# Fitting a nanobody to a bacterial acetyltransferase

The site on this bacterial acetyltransferase posed a mixed chemical problem. Nonpolar side chains, which favor being covered, lay beside charged residues and backbone groups, which need polar partners once water is displaced. A nanobody had to accommodate both on one surface.

Target sequence: MISSSRSGLSPIKLGNNVMVAQNVQIIGGNHAFNRTDLPMMFQGEGKQGPIVIENDVWLGASCIILTGVTIGEGAIIAAGSVVTKSVEPYSIVGGNPAKLIKKRENE

Starting nanobody sequence: QVQLVESGGGLVQSGDSLRLSCTASGRISDFLAIGWYRQAPGKRRELVADIEVNGRTHYADSVKGRFTISRDNTKDTVYLQMNSLKPEDTAVYYCNALDQTGSLEYWGKGTQVTVSS

This is the structural model for those sequences.
Amino acid sequence: MISSSRSGLSPIKLGNNVMVAQNVQIIGGNHAFNRTDLPMMFQGEGKQGPIVIENDVWLGASCIILTGVTIGEGAIIAAGSVVTKSVEPYSIVGGNPAKLIKKRENE
Amino acid sequence: QVQLVESGGGLVQSGDSLRLSCTASGRISDFLAIGWYRQAPGKRRELVADIEVNGRTHYADSVKGRFTISRDNTKDTVYLQMNSLKPEDTAVYYCNALDQTGSLEYWGKGTQVTVSS
Repeated sequence: MISSSRSGLSPIKLGNNVMVAQNVQIIGGNHAFNRTDLPMMFQGEGKQGPIVIENDVWLGASCIILTGVTIGEGAIIAAGSVVTKSVEPYSIVGGNPAKLIKKRENE
Repeated sequence: QVQLVESGGGLVQSGDSLRLSCTASGRISDFLAIGWYRQAPGKRRELVADIEVNGRTHYADSVKGRFTISRDNTKDTVYLQMNSLKPEDTAVYYCNALDQTGSLEYWGKGTQVTVSS
């Protein structure tokens, strides 16, 4: 049994238990994600970079996730944030551009 | 503005239990973190425990195994169950919350916990 994935070709990877608040947008070049009740997905055409959202991530209301970032396991993205760079696991980030607010250890 | 109101403090003996409550005037389900700090006379205020919006909890090493934080989102209340209390736990306990944007931090007025030998 062989399973392979060309990770450089997948624009969105979502982990388990990703919690998504209202009006979260994932920007893969020209795309916007305007639905408030769905996981972050690209919904159109545009330039792509992998976006990886790991397990147990919280995406705050009206946050924007730019292409090419990984949001580490357990990270919390504050409402209204613009995530331009990858986020370390168990971090709370916020603002535009999003910056570290607190870093927490896994328990 | 969000107000945090603590209750449940008091004078107890070593080995006793107490349960603190903190009720918020706003929805706690949206706060990035909510929990408890304490300050003893002459000491810095320190984190005791908090619970993050995603349900993860954190505890100070000095209270692990004895204290348990929990929340009831339907009542906008966070609880601190404090078991096996020691005189070293004597402090004013403050409820603290970080709002959904991460830019605003709220504090309650505090409740005194005194543990006699």

All structures and binding outcomes here were predicted computationally, not measured. Residues are numbered sequentially along each chain, without an antibody numbering scheme. Each round mutated the working design, the best nanobody up to that point, and was judged against it.

## 1. Glutamate 52 to aspartate

In CDR2, glutamate 52 was changed to aspartate. The glutamate had rested against target Ile76 and formed a salt bridge with target Arg104. Predicted binding was reduced, and the starting design was retained. The variant could not be placed reliably, but its shorter side chain may have fallen short of the arginine in this arrangement.

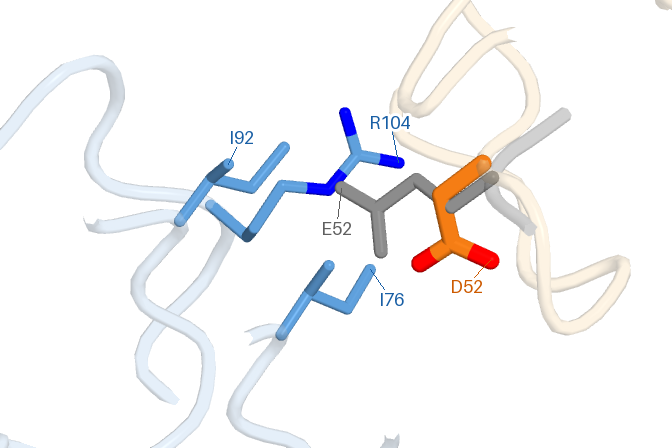
Glutamate 52 (gray) to aspartate (orange), with target Ile76, Ile92 and Arg104 in blue. Here and below, any dashes link polar atoms that lie close in one sampled model; the description keeps to bonds found in a majority of the models.

## 2. Alanine 33 to valine and asparagine 54 to proline

Alanine 33 to valine in CDR1 was paired with asparagine 54 to proline in CDR2. Ala33 had no consistent target contact, while Asn54 lay against target Met19 and Ile76 and hydrogen-bonded to the backbone of target Gly74. The pair was predicted to bind better and became the working design.

Pro54 met target Met19 and Trp58, and Val33 grazed target Ile76 and Ile92. The nanobody also shifted, bringing framework Tyr37 into a hydrogen bond with target Lys102 and framework Leu47 against target Arg104. Its Val53, Arg56 and Gln100 lost their packing against target Ile76, Tyr90 and Ala79, respectively. Better nonpolar coverage may have helped, although neither mutation could be credited alone.

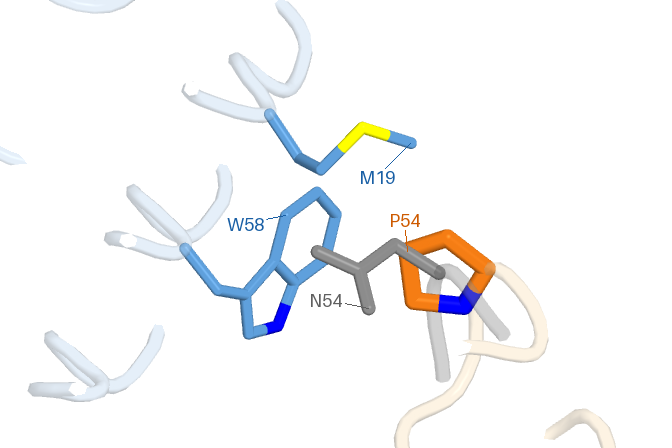
Asparagine 54 to proline beside target Met19 and Trp58, with the earlier nanobody superimposed on the new pose.

## 3. Leucine 98 to valine

Leucine 98, a CDR3 residue nestled against target Ile92, Ile101 and Lys102, was mutated to valine. Predicted binding was greatly reduced, so leucine stayed. Val98 only brushed target Lys102, and a new contact between nanobody Glu46 and target Asn106 did not compensate. Valine was probably too short to reach the isoleucines on the target's strands.

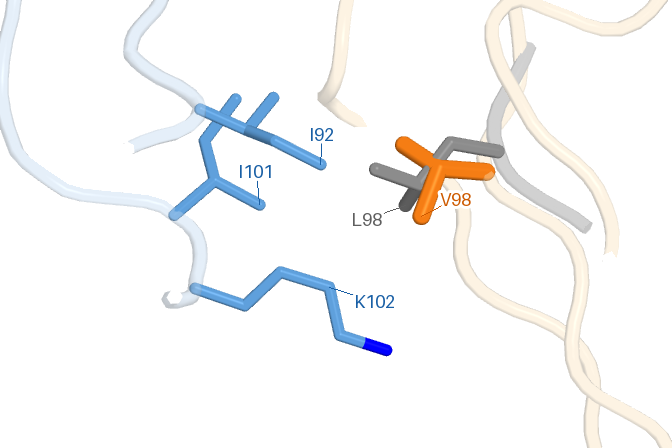
Leucine 98 to valine, with target Ile92, Ile101 and Lys102.

## 4. Glycine 102 to phenylalanine

Glycine 102 in CDR3, which lightly touched target Ala78 and Ile101, was changed to phenylalanine. The variant was predicted to bind far worse and was discarded. No dependable complex emerged, perhaps because the loop ran too close to the target to admit an aromatic ring.

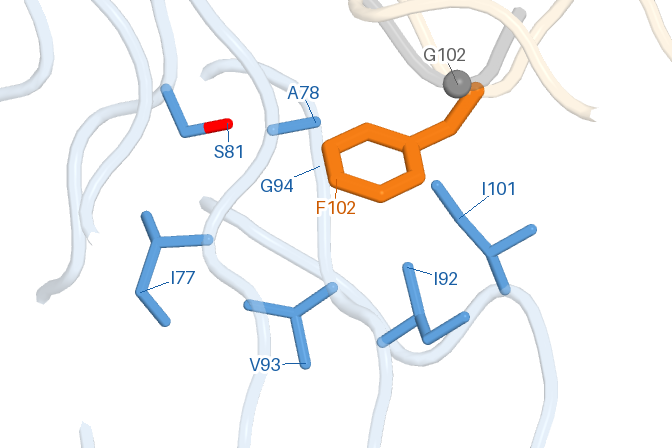
Glycine 102 to phenylalanine, overlaid on the earlier pose among target residues including Ala78, Ile92 and Ile101.

## 5. Histidine 58 to arginine and glutamate 105 to aspartate

This round combined histidine 58 to arginine in CDR2 with glutamate 105 to aspartate in CDR3. His58 had contacted target Tyr90 and Arg104, hydrogen-bonding to the latter's backbone, and Glu105 had formed a salt bridge with target Lys102. The mutations were expected to hurt severely and were dropped. The binding geometry became uncertain. Repulsion between arginines or an overstretched salt bridge could have been responsible.

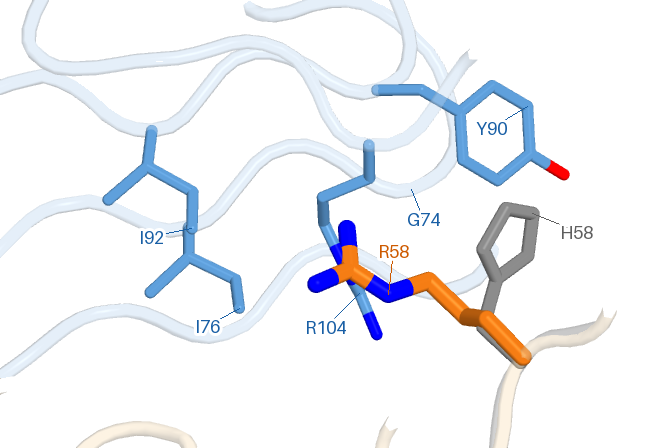
Histidine 58 to arginine, overlaid on the earlier pose near target Ile76, Tyr90 and Arg104.

## 6. Leucine 32 to threonine

In CDR1, leucine 32 was mutated to threonine. The leucine had covered target Trp58, Ile76 and Ala78. Predicted binding fell sharply, and Leu32 was kept. The variant had no well-defined placement, but a smaller, more polar side chain was presumably a poor match for this hydrophobic patch.

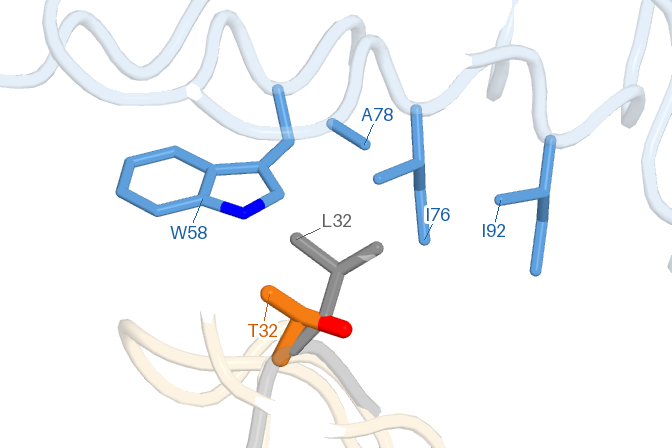
Leucine 32 to threonine, overlaid on the earlier pose with target Trp58, Ile76, Ala78 and Ile92.

## 7. Glutamate 52 to valine and leucine 98 to tryptophan

Glutamate 52 to valine was tried with leucine 98 to tryptophan. Glu52 had touched target Ile76 and paired with target Arg104, while Leu98 sat against target Ile92, Ile101 and Lys102. The combination was predicted to diminish binding greatly and was not adopted. Its contacts could not be assigned with confidence. Loss of the charge, crowding by the indole ring, or both may have contributed.

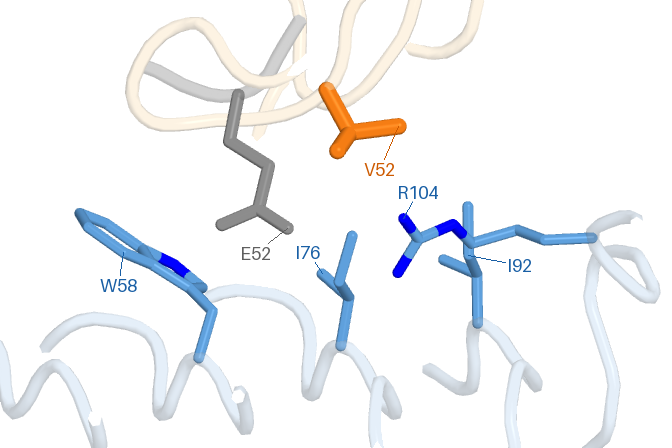
Glutamate 52 to valine, with target Trp58, Ile76, Ile92 and Arg104.

## 8. Proline 54 to glycine

Proline 54, resting on target Met19 and Trp58, was changed to glycine. The variant was predicted to bind worse, so proline remained. Gly54 only skimmed target Trp58, and the nanobody moved. Its Val53 and Arg56 reached target Ile76 and Gly74, respectively, but its Leu32, Tyr37 and Leu47 each lost packing. The proline ring probably supplied both nonpolar surface and loop rigidity.

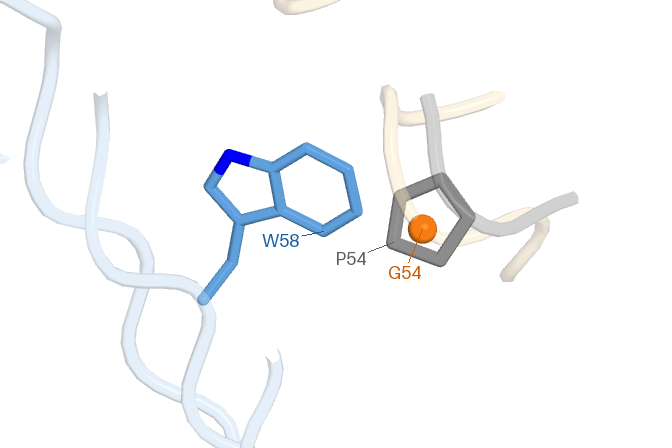
Proline 54 to glycine beside target Trp58, with the earlier nanobody superimposed on the new pose.

## 9. Aspartate 99 to asparagine

Aspartate 99, a CDR3 residue without persistent target contact, was mutated to asparagine. Predicted binding was improved, and the mutation joined the working design. Asn99 made no regular contact either, so the contacts did not explain the gain. Removing the charge may have acted indirectly on the loop.

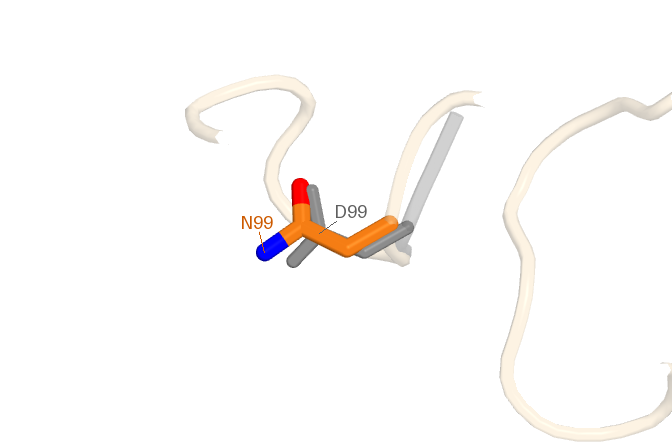
Aspartate 99 to asparagine, with no target residue near enough to be drawn.

## 10. Valine 53 to isoleucine and arginine 56 to methionine

CDR2 received valine 53 to isoleucine and arginine 56 to methionine. Val53 had grazed target Trp58. Arg56 had hydrogen-bonded to the target backbone at Asn17, Asp56 and Val57 while lying against target Met19 and Asp56. Predicted binding was much reduced, and both mutations were set aside. No reliable pose was found. Methionine's side chain cannot donate hydrogen bonds, a plausible cause, although the larger isoleucine may also have mattered.

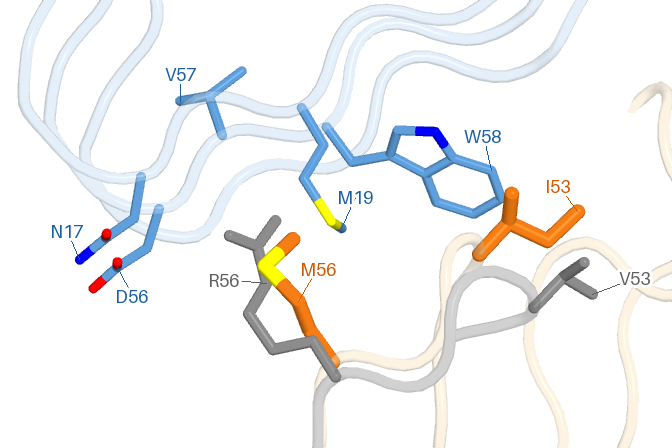
Arginine 56 to methionine and valine 53 to isoleucine, overlaid on the earlier pose with target Asn17, Met19, Asp56, Val57 and Trp58.

## 11. Valine 53 to tyrosine

Valine 53, in glancing contact with target Trp58, was next changed to tyrosine. This was expected to hurt binding badly, and valine was retained. Tyr53 did settle against the tryptophan, so the contacts offered no explanation for the loss.

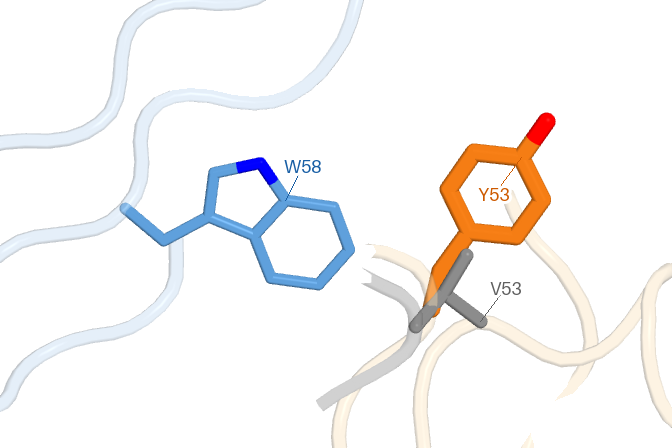
Valine 53 to tyrosine beside target Trp58.

## 12. Glycine 102 to serine

Glycine 102, at the edge of target Ala78 and Ile101, was mutated to serine. The variant was predicted to bind much worse and was rejected. Its position on the target was unresolved. Because small serine fared like phenylalanine, the loop may have needed either the absence of a side chain or backbone angles that favor glycine.

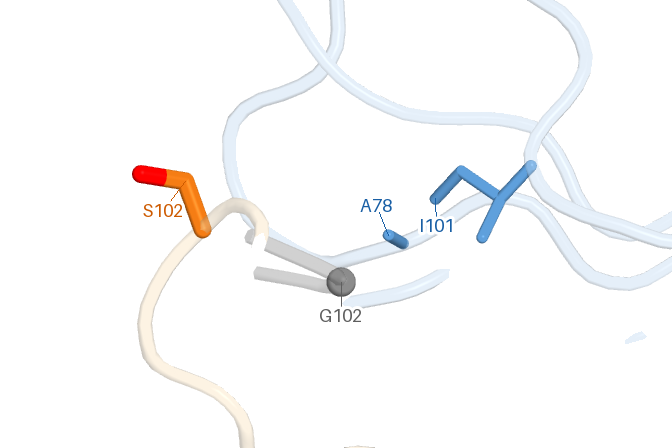
Glycine 102 to serine, overlaid on the earlier pose with target Ala78 and Ile101.

## 13. Glycine 102 to valine and glutamate 105 to aspartate

Within CDR3, glycine 102 to valine accompanied glutamate 105 to aspartate. Gly102 had brushed target Ala78 and Ile101, and Glu105 had paired with target Lys102. Predicted binding dropped steeply, and neither mutation was kept. The complex could not be modelled with confidence. The result fitted a preference for glycine, but the shortened acid, never tested alone, may have shared the blame.

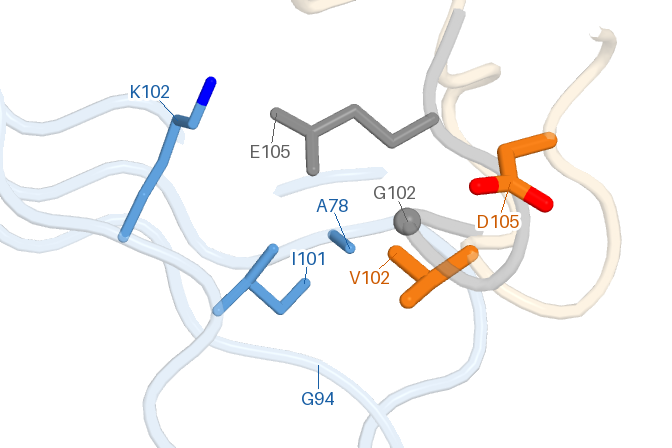
Glycine 102 to valine and glutamate 105 to aspartate, with target Ala78, Gly94, Ile101 and Lys102.

## 14. Aspartate 50 to tryptophan

Aspartate 50 in CDR2, a salt-bridge partner of target Arg104, was changed to tryptophan. The mutation was predicted to diminish binding severely, so aspartate stayed. Trp50 lay against target Ile92 and Arg104, and nanobody Val33 gained packing on that isoleucine, but nanobody Glu52, Arg56 and His58 each lost some contact. The added nonpolar surface apparently could not repay the missing charge pair and the disturbed neighbors.

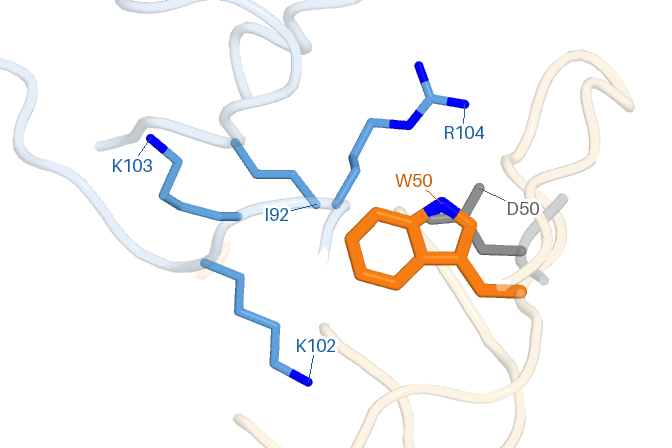
Aspartate 50 to tryptophan, with target Ile92, Lys102, Lys103 and Arg104.

## 15. Phenylalanine 31 to leucine and glutamine 100 to leucine

Phenylalanine 31 to leucine in CDR1 was combined with glutamine 100 to leucine in CDR3. Phe31 had no lasting target contact, and Gln100 made a backbone-to-backbone hydrogen bond with target Ala79. Predicted binding was essentially unchanged, and the working design stood. Leu31 likewise found no steady partner, while Leu100 preserved the hydrogen bond, probably because that bond did not involve the side chain.

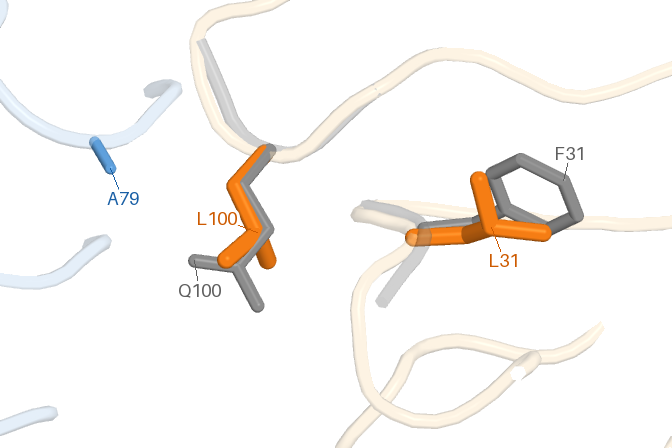
Glutamine 100 to leucine and phenylalanine 31 to leucine, with target Ala79.

## 16. Glutamate 52 to aspartate

Glutamate 52 to aspartate was tried again, now alongside Val33, Pro54 and Asn99. Here Glu52 had touched target Trp58, Ile76 and Arg104, forming a salt bridge with the arginine. The mutation was predicted to boost binding and was carried forward.

Asp52 lacked the salt bridge and only grazed target Trp58 and Ile76. Nanobody Val33 gained packing against target Ile92, while nanobody Leu32 lost it against target Trp58. In the shifted pose, where other residues also held the arginine, a shorter side chain may have let Val33 settle closer. The contrast with round 1 suggested that the value of this mutation depended on its surroundings.

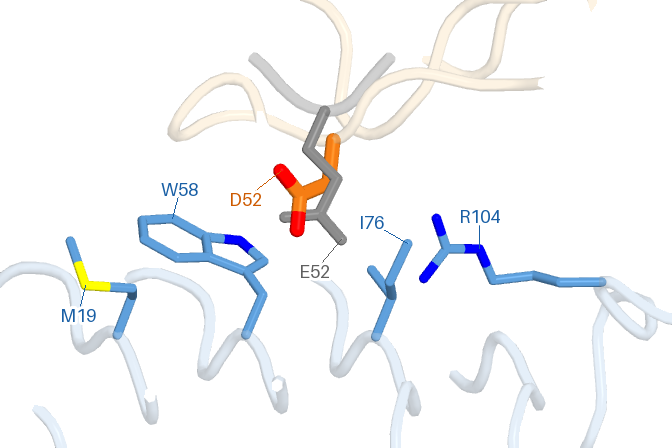
Glutamate 52 to aspartate, with target Met19, Trp58, Ile76 and Arg104.

## 17. Leucine 98 to methionine

Leucine 98, still against target Ile92, Ile101 and Lys102, was mutated to methionine. Predicted binding was about the same, and leucine was kept. Met98 maintained contact with target Ile101 and Lys102 but not Ile92. Its long nonpolar chain probably provided reach that valine had lacked.

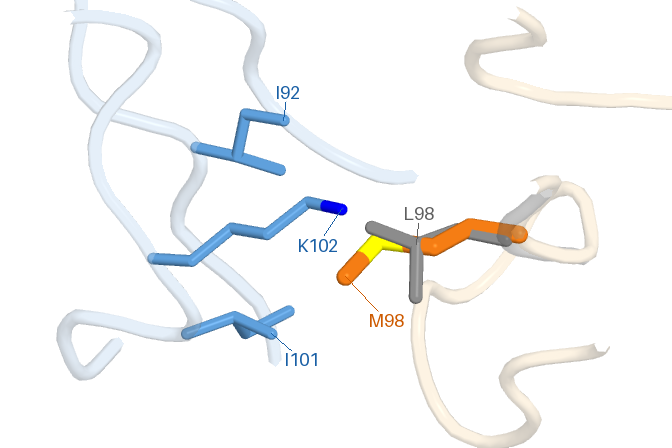
Leucine 98 to methionine, with target Ile92, Ile101 and Lys102.

## The resulting design and the target's preferences

The best design came from round 16 and was predicted to bind far better than the start, with a confidently modelled interface. It carried alanine 33 to valine, glutamate 52 to aspartate, asparagine 54 to proline and aspartate 99 to asparagine.

Final nanobody sequence: QVQLVESGGGLVQSGDSLRLSCTASGRISDFLVIGWYRQAPGKRRELVADIDVPGRTHYADSVKGRFTISRDNTKDTVYLQMNSLKPEDTAVYYCNALNQTGSLEYWGKGTQVTVSS

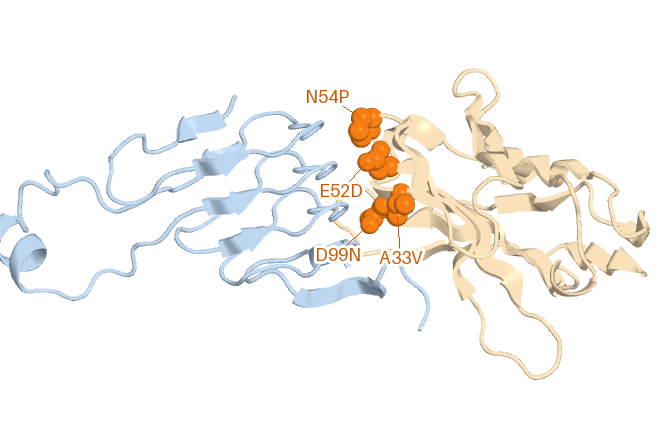
The final complex, with the target in pale blue, the nanobody in pale orange and the side chains that differ from the start as orange spheres.

The predictions favored moderately sized nonpolar side chains over the target's hydrophobic surface. Nanobody Leu32 and Val33 together covered target Ile76, Ala78 and Ile92, while Val53 and Pro54 covered target Trp58 and Met19. Position 98 suited leucine or methionine, long enough to reach target Ile101.

They also favored specific polar partners. Target Arg104 was held by the charge of nanobody Asp50, supported by Leu47 and His58, and target Lys102 by nanobody Glu105, with hydrogen bonds from Tyr37 and Asn96. The nanobody's Arg56 side chain and the backbone of its residue 100 engaged the target's main chain. Asparagine was preferred to aspartate at position 99, and aspartate to glutamate at 52 only after the other mutations were in place.

The predictions argued against replacing nanobody Gly102, shortening the leucines at 32 and 98, or placing large aromatic residues at 50 and 53, even where those rings made new contact.